A nanobody against a ricin-type beta-trefoil lectin

The starting design was a 114-residue nanobody set against a ricin-type beta-trefoil lectin protein from Pseudomonadota, possibly one domain of a larger chain. All structures and binding outcomes described here were computed, and none was measured. Residues are numbered sequentially along each chain, not by an antibody scheme.

Target sequence: MEFVAGKKYKIVNRDSKRVLADSGGKLIVYDGPDQPDQYWFVLDFGAQGYRLMNAVHLGAVIADSGGNPIAYQGPDQPDQYWNIYLDGDGYILRCRPSGDALADVNGLRVSPASGGVQSNQHWLFV

Starting design: QVQLQESGGGLVQAGGSLRLSCAASGSSISNDLVGWYRQAPGKQREFVAISYEGRTGYAGSVKGRFTISRDNAKNTVYLQMNSLEPEDTAVYYCNVNTEESQYWGQGTQVTVSA

Co-folded model of the target and the binder:
């Protein structure tokens, strides 16, 4: 599936069915009611990768802060750029500097690239 | 299809101000995600400001000094840049994201001298 610029997406973990949200500045996975902070723009920067920007908290992007996924609103940094590619029926999101993959492992985390692709690293964009 | 033309760049002394304009043609951009980005020599393009549905967001390095705004009658997006510093020197790009595609302008040079 090709991402549409300007479209808002929910980013849903294939295994847990939990949704990425920027809850008051905290990046979480959430299994409750639909809320505006669960929507993200997928912005294509070519060779730099993708930025995932919250549609309500403009300027806040998903970042890998030393292995800790956060919603970050600050200076533009390399750890805010992601390679996003399809693996079967789900997308893998790898942080550009580390290659580590966004996962829901009983909570949101970034899993090491050296472990290979795991089922809980698959995300649906809806 | 949207075409974008930036203008308003130039040479300014540190502490000065400039207003950049991004005129859109082809279709209205009033409901689209619009923004400004910049690229200094030898660096990657970086986020500056964004606007969507009456909300705005800014990079930390420009917050409080730069303001993004729109003029729907002119189909134009602005970046008001105040308290300019030499590190603001870059080519500034307008960006529009519709539900169909992403559009970039050709850029306008801003140079801030000490």
């Amino acid at each position: 599936m090709e991402f549409v610029a300007g479209k808002k997406y929910k980013i849903v973990n294939r295994d847990s069915k939990r949704v990425l949200a920027d809850s008051g500045g905290k990046l979480i996975v959430y299994d409750g009611p639909d809320q505006p902070d669960q929507y993200w723009f997928v912005l294509d920067f070519g060779a730099q990768g993708y930025r995932l920007m919250n549609a309500v908290h403009l300027g806040a992007v998903i970042a890998d802060s030393g292995g800790n996924p956060i919603a970050y609103q600050g200076p533009d940094q390399p750890d805010q750029y992601w390679n996003i590619y399809l693996d079967g029926d789900g997308y893998i999101l790898r942080c550009r500097p580390s290659g580590d993959a966004l996962a829901d492992v009983n909570g949101l985390r970034v899993s090491p690239a050296s472990g290979g692709v795991q089922s809980n690293q698959h995300w649906l964009f809806v | 299809q949207v075409q974008l033309q930036e203008s308003g760049g130039g040479l300014v002394q540190a502490g000065g101000s400039l207003r950049l304009s991004c005129a859109a043609s082809g279709s209205s951009i009033s409901n689209d995600l619009v923004g400004w980005y910049r690229q200094a020599p030898g660096k990657q393009r970086e986020f500056v400001a964004i606007s969507y549905e009456g909300r705005t967001g800014y990079a930390g390095s420009v917050k409080g000094r730069f303001t993004i705004s729109r003029d729907n009658a002119k189909n134009t997006v602005y970046l008001q840049m105040n308290s300019l510093e030499p590190e603001d020197t870059a080519v500034y790009y307008c960006n529009v994201n519709t539900e169909e595609s992403q559009y970039w302008g050709q850029g306008t040079q801003v140079t801030v001298s000490a």

The nanobody lay across several strands and loops of the target, using both its CDRs and its framework. L33 of CDR1 rested on target F41. In CDR2, I50 met target M53 and L58, Y52 met target K8, F41 and L58, and R55 met target V56 and L58. In CDR3, N97 lay against target A5, and T98 made a main-chain hydrogen bond with target G6. Framework residues Y37 and Q44 through F47 covered target F45, Q48, R51, M53, G59 and D76. Each step was made on the baseline, the best design up to that point, and only mutations that improved on it were carried forward.

1. The first mutation was Y58D in the binder's CDR2, where the tyrosine had only grazed target Q73. The change improved predicted affinity and entered the baseline. D58 formed a hydrogen bond to Q73 involving the backbone. A short polar residue may have suited this loop edge better than a large ring with little to lie against.

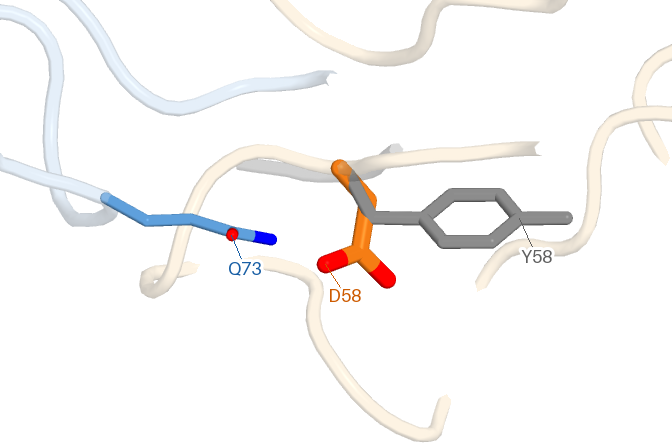
Y58D beside target Q73, with the old side chain in gray, the new one in orange and the target in blue. Only one of the repeated predictions is pictured each time, with dashes for its possible hydrogen bonds; the text follows the consensus of the predictions, so the two can differ.

2. N97F placed an aromatic ring in CDR3, where the asparagine had rested on target A5. With it, the binder's modelled hold on the target loosened. F97 still met A5 and also reached target L43. The added hydrophobic contact was evidently not enough, perhaps because the ring was awkward to fit between that loop and strand.

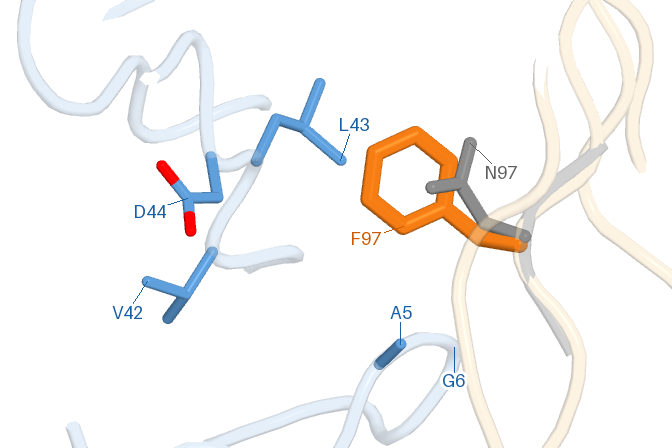
N97F with target A5, G6, V42, L43 and D44.

3. S101G removed a CDR3 side chain that had only brushed target A5. The variant was predicted to bind more strongly and became the baseline. G101 itself merely skimmed target V4 and A5, but other contacts shifted. Binder Y52 exchanged packing on target K8 for a hydrogen bond, R55 bonded to the backbone of target V56, and N97 settled on target G6. Binder F47 left target M53, and the bond from D58 to target Q73 disappeared. Glycine's backbone freedom may have allowed a better overall seating.

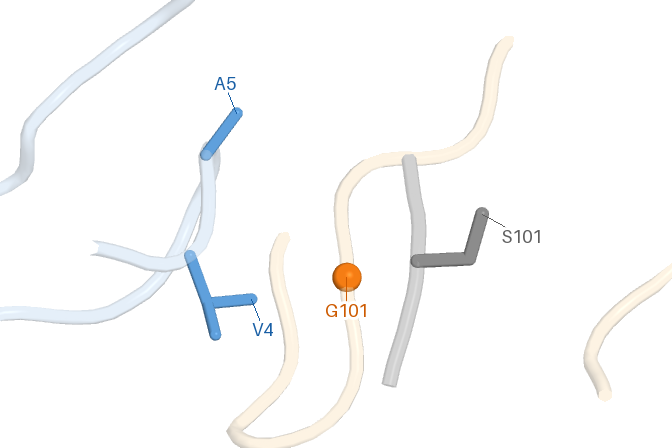
S101G near target V4 and A5.

4. This step combined G57F in CDR2 with E99D in CDR3. The glycine had scarcely reached target L58, while the glutamate had formed a salt bridge with target K7. Together the mutations raised predicted affinity, and both joined the baseline. F57 lay across target L58, G59 and Q73, and D99 stayed against K7 without the salt bridge. Binder Y52 gained target A55, while E46 left target D76. A ring covering an exposed leucine is a plausible source of the gain, but neither mutation was tested alone.

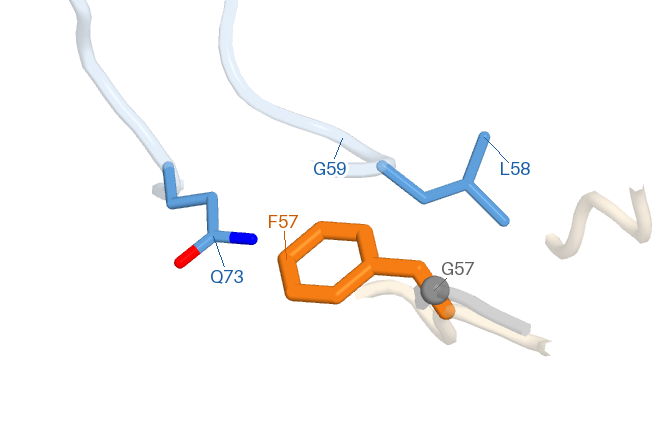
G57F with target L58, G59 and Q73.

5. R55T shortened a CDR2 arginine that had leaned on target V56 and hydrogen-bonded to the backbone of target A55 and V56. The computed hold on the target was essentially unchanged. T55 gave up those bonds and rested on target L58. The new contact may have compensated, or the bonds may have been worth little, as is common where water competes for them.

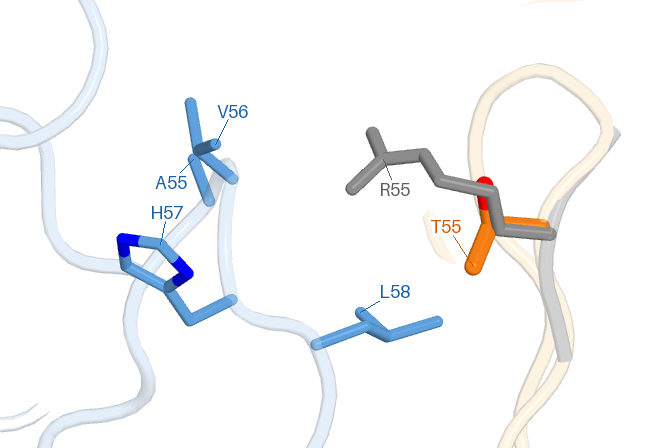
R55T with target A55, V56, H57 and L58.

6. E100R reversed the charge of a CDR3 residue in marginal contact with target V4. Set against the baseline, the variant was an equivalent binder in the prediction. R100 was just as loosely engaged with V4, which suggested that neither charge had a partner there.

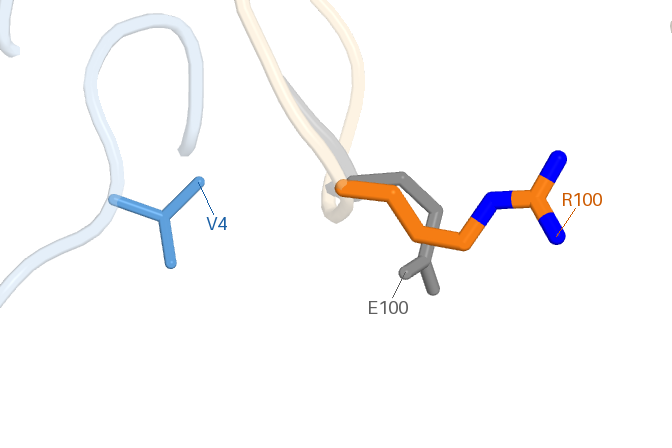
E100R near target V4.

7. T56Y enlarged a CDR2 residue that had only grazed target L58. This left predicted affinity about where it was. The tyrosine came no further into contact with L58, and the return of binder E46 to target D76 brought no evident benefit. Position 56 seemed poorly placed to make use of a larger side chain.

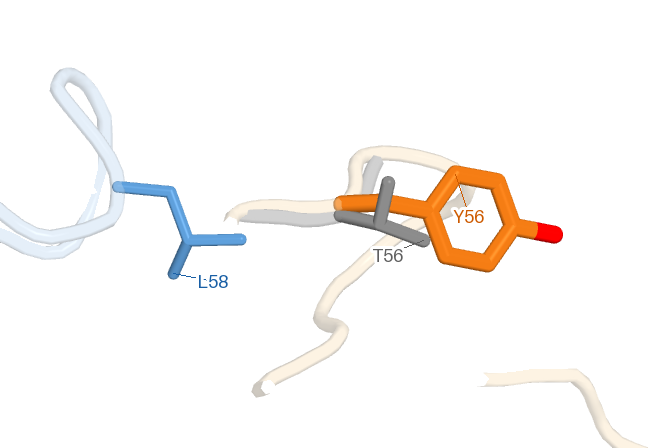
T56Y near target L58.

8. D99G and G101A were made together in CDR3. The aspartate had rested on target K7, and the glycine had skimmed target V4, A5 and G6. With the pair, the modelled grip weakened. G99 made a main-chain hydrogen bond with G6, and A101 only brushed A5 and G6. Binder E46 regained target D76, but L33 lost target L43, Y52 lost target A55, and Q102 lost its bond to the backbone of target D44. Moving the glycine may have reshaped the loop, although the share of each mutation was unknown.

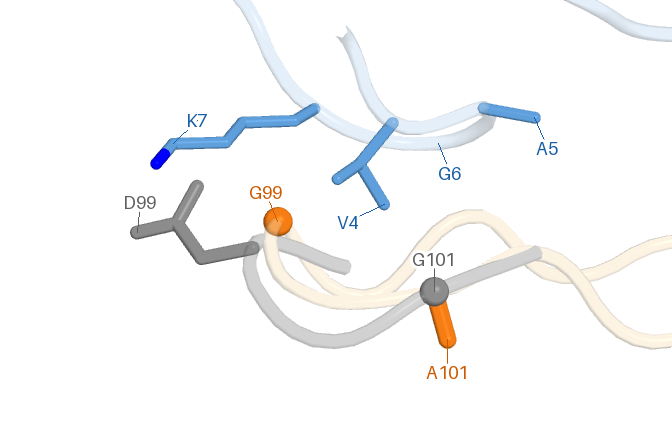
D99G and G101A with target V4, A5, G6 and K7.

9. L33N in CDR1 was paired with N97E in CDR3. The leucine had sat on target F41, L43 and M53, and the asparagine on target G6 and L43. The variant was predicted to be a far weaker binder than the baseline. It could not be placed reliably on the target, so no new contacts could be assigned. An amide and a carboxylate are both costly to bury against hydrocarbon, and either or both could have been responsible.

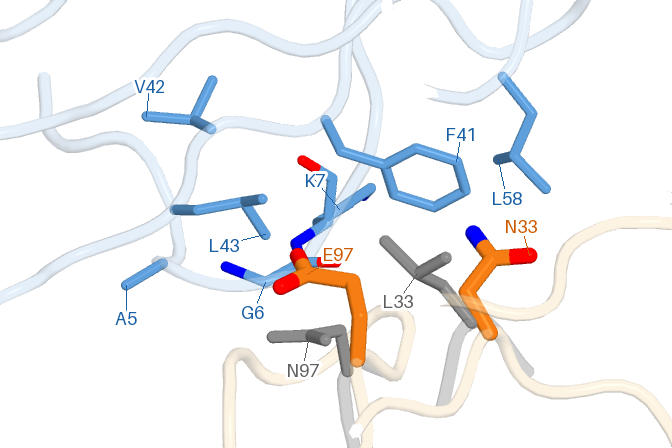
L33N and N97E, laid onto the earlier design's pose, with target A5, G6, K7, F41, V42, L43 and L58.

10. E100Y exchanged the CDR3 glutamate at the fringe of target V4 for an aromatic residue. Predicted affinity stayed much the same. Y100 hardly met V4 either. With acidic, basic and aromatic residues all faring alike, the side chain at this position appeared to lie outside the working interface.

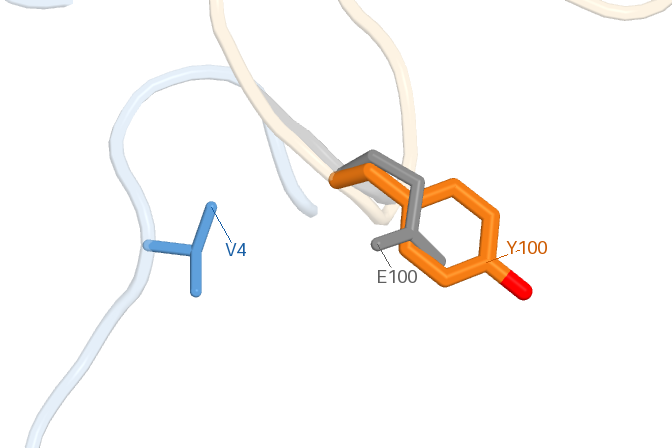
E100Y near target V4.

11. R55E put an acid in place of the binder arginine that had bonded to the backbone of target A55 and V56. The binder's computed hold did not change appreciably. E55 lost those bonds and made only glancing contact with target L58. Since so little replaced them here, the arginine's bonds and positive charge were probably dispensable.

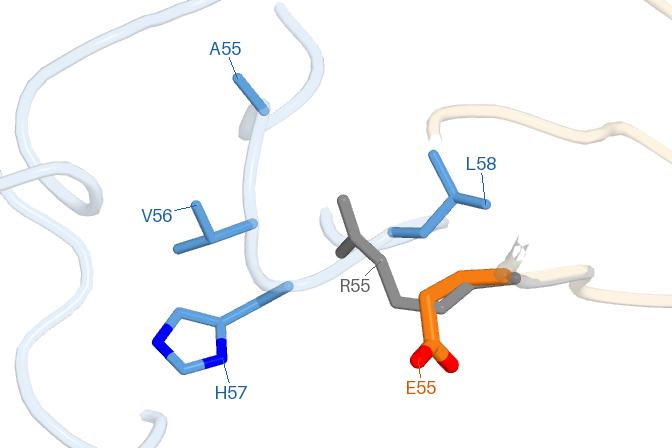
R55E with target A55, V56, H57 and L58.

12. L33A trimmed the CDR1 leucine that covered target F41, L43 and M53, while G101R added a long side chain where CDR3 skimmed target V4, A5 and G6. Compared with the baseline, the variant was expected to bind far more weakly. The nanobody took a different pose, in which A33 met target G6 and F41 and R101 found no lasting partner. Lost hydrophobic packing, lost loop flexibility or both could have caused this.

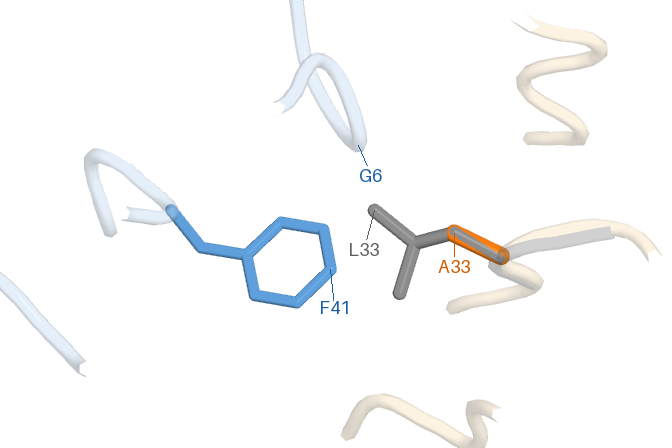
L33A with target G6 and F41, with the old binder laid onto the new pose.

13. I50V removed one carbon from the CDR2 residue lying on target M53 and L58. The mutation had no clear effect on predicted affinity. V50 kept both partners, so a slightly smaller branched hydrocarbon apparently served as well.

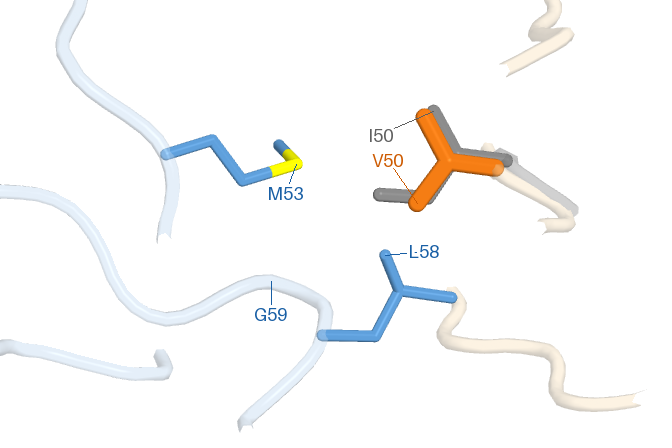
I50V with target M53, L58 and G59.

14. I50F and Y52S were combined in CDR2. The isoleucine had rested on target M53 and L58, and the tyrosine had bonded to target K8 while covering target F41, A55 and L58. With these mutations, the modelled hold loosened greatly. F50 kept the isoleucine's partners, but S52 retained only L58. Binder L33 lost target L43, and R45 and R55 lost backbone bonds with target Q48 and A55, respectively. A new salt bridge from binder E53 to K8 did not compensate, nor did contacts of binder F47 with target R51 and binder N97 with target A5. Removal of the well-connected tyrosine was a likely cause, though crowding by F50 could also have contributed.

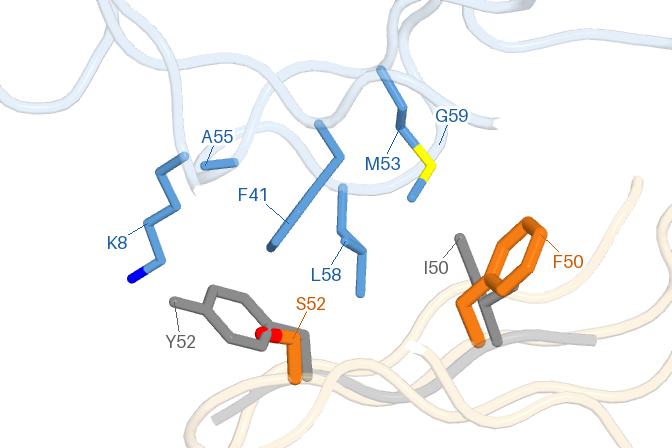
Y52S and I50F with target K8, F41, M53, A55, L58 and G59.

15. R55Y introduced a ring where the binder's arginine had engaged target A55 and V56. The variant was a much weaker binder than the baseline in the prediction. The pose changed, and Y55 lay on target M53, L58 and G59. Threonine and glutamate had been tolerated, so the lost hydrogen bonds were an unlikely explanation. The ring may instead have competed for surface that binder I50 and F57 had occupied.

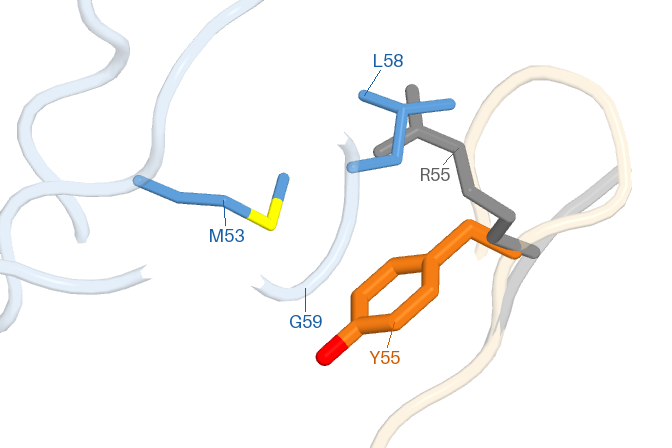
R55Y with target M53, L58 and G59, with the old binder laid onto the new pose.

16. I50W placed the largest side chain at the CDR2 position facing target M53 and L58. It reduced predicted affinity. W50 kept both contacts and extended to target L43, while at target Q48 a hydrogen bond from binder Q44 replaced the backbone bond from R45. Given that valine had sufficed, the indole was probably too bulky for the space.

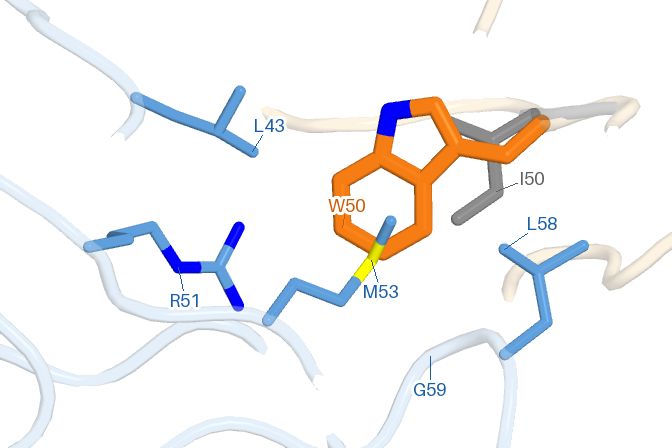
I50W with target L43, R51, M53, L58 and G59.

17. N97Y replaced the CDR3 asparagine that lay on target G6 and L43. With it, the computed hold on the target weakened sharply. Y97 met target A5 and L43. Binder E46 and F47 gained target D76, and T98 made a main-chain bond with target G6, but L33, Y52 and D99 lost target L43, A55 and K7, respectively. Taken with the phenylalanine of step 2, this suggested that a ring here displaced useful neighboring contacts.

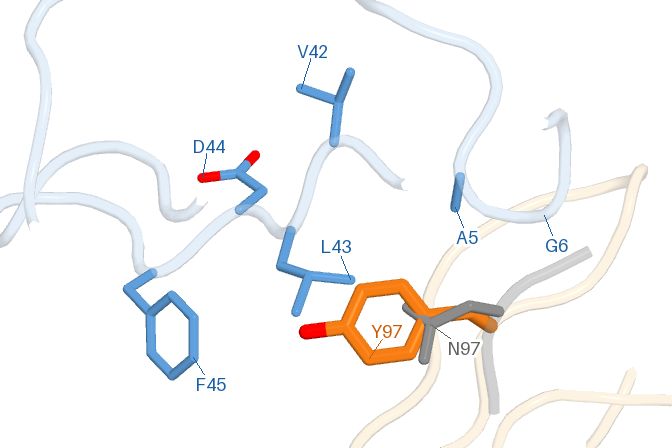
N97Y with target A5, G6, V42, L43, D44 and F45.

The best design overall was the baseline reached in step 4, carrying G57F, Y58D, E99D and S101G. It was predicted to bind far better than the starting design, and its interface was modelled with confidence.

Final design: QVQLQESGGGLVQAGGSLRLSCAASGSSISNDLVGWYRQAPGKQREFVAISYEGRTFDAGSVKGRFTISRDNAKNTVYLQMNSLEPEDTAVYYCNVNTDEGQYWGQGTQVTVSA

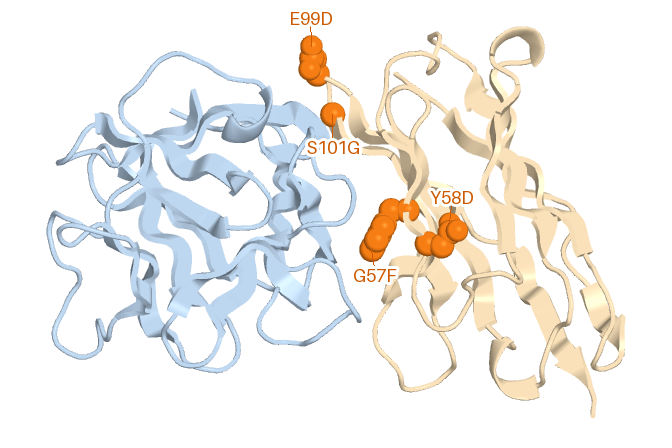
The final complex, with the target in pale blue, the binder in pale orange and the side chains that differ from the start as orange spheres.

The predictions favored a binder that covered the target's hydrophobic surface at F41, L43, M53 and L58 with closely fitted side chains. That meant leucine at binder position 33, isoleucine or valine at 50, tyrosine at 52, where it also bonded to target K8, and phenylalanine at 57. The evidence for 33, 52 and 57 came only from paired mutations. In the framework, which was not varied, Y37 and W104 covered target F45, and Q44 and R45 engaged target Q48.

Along target V4 to K7, the predictions favored a compact CDR3, with asparagine at 97, glycine at 101 and main-chain bonds from binder T98 to target K7 and from Q102 to target A5. Aspartate was favored over tyrosine at binder position 58 and was compatible with the best design at 99. Binder positions 56 and 100 accepted the substitutions tried, and 55 accepted polar residues of either charge. The changes to avoid, by these predictions, were aromatic rings at 55 and 97, tryptophan at 50, and combinations that stripped hydrophobic bulk from 33 or 52 or gave up the glycine at 101.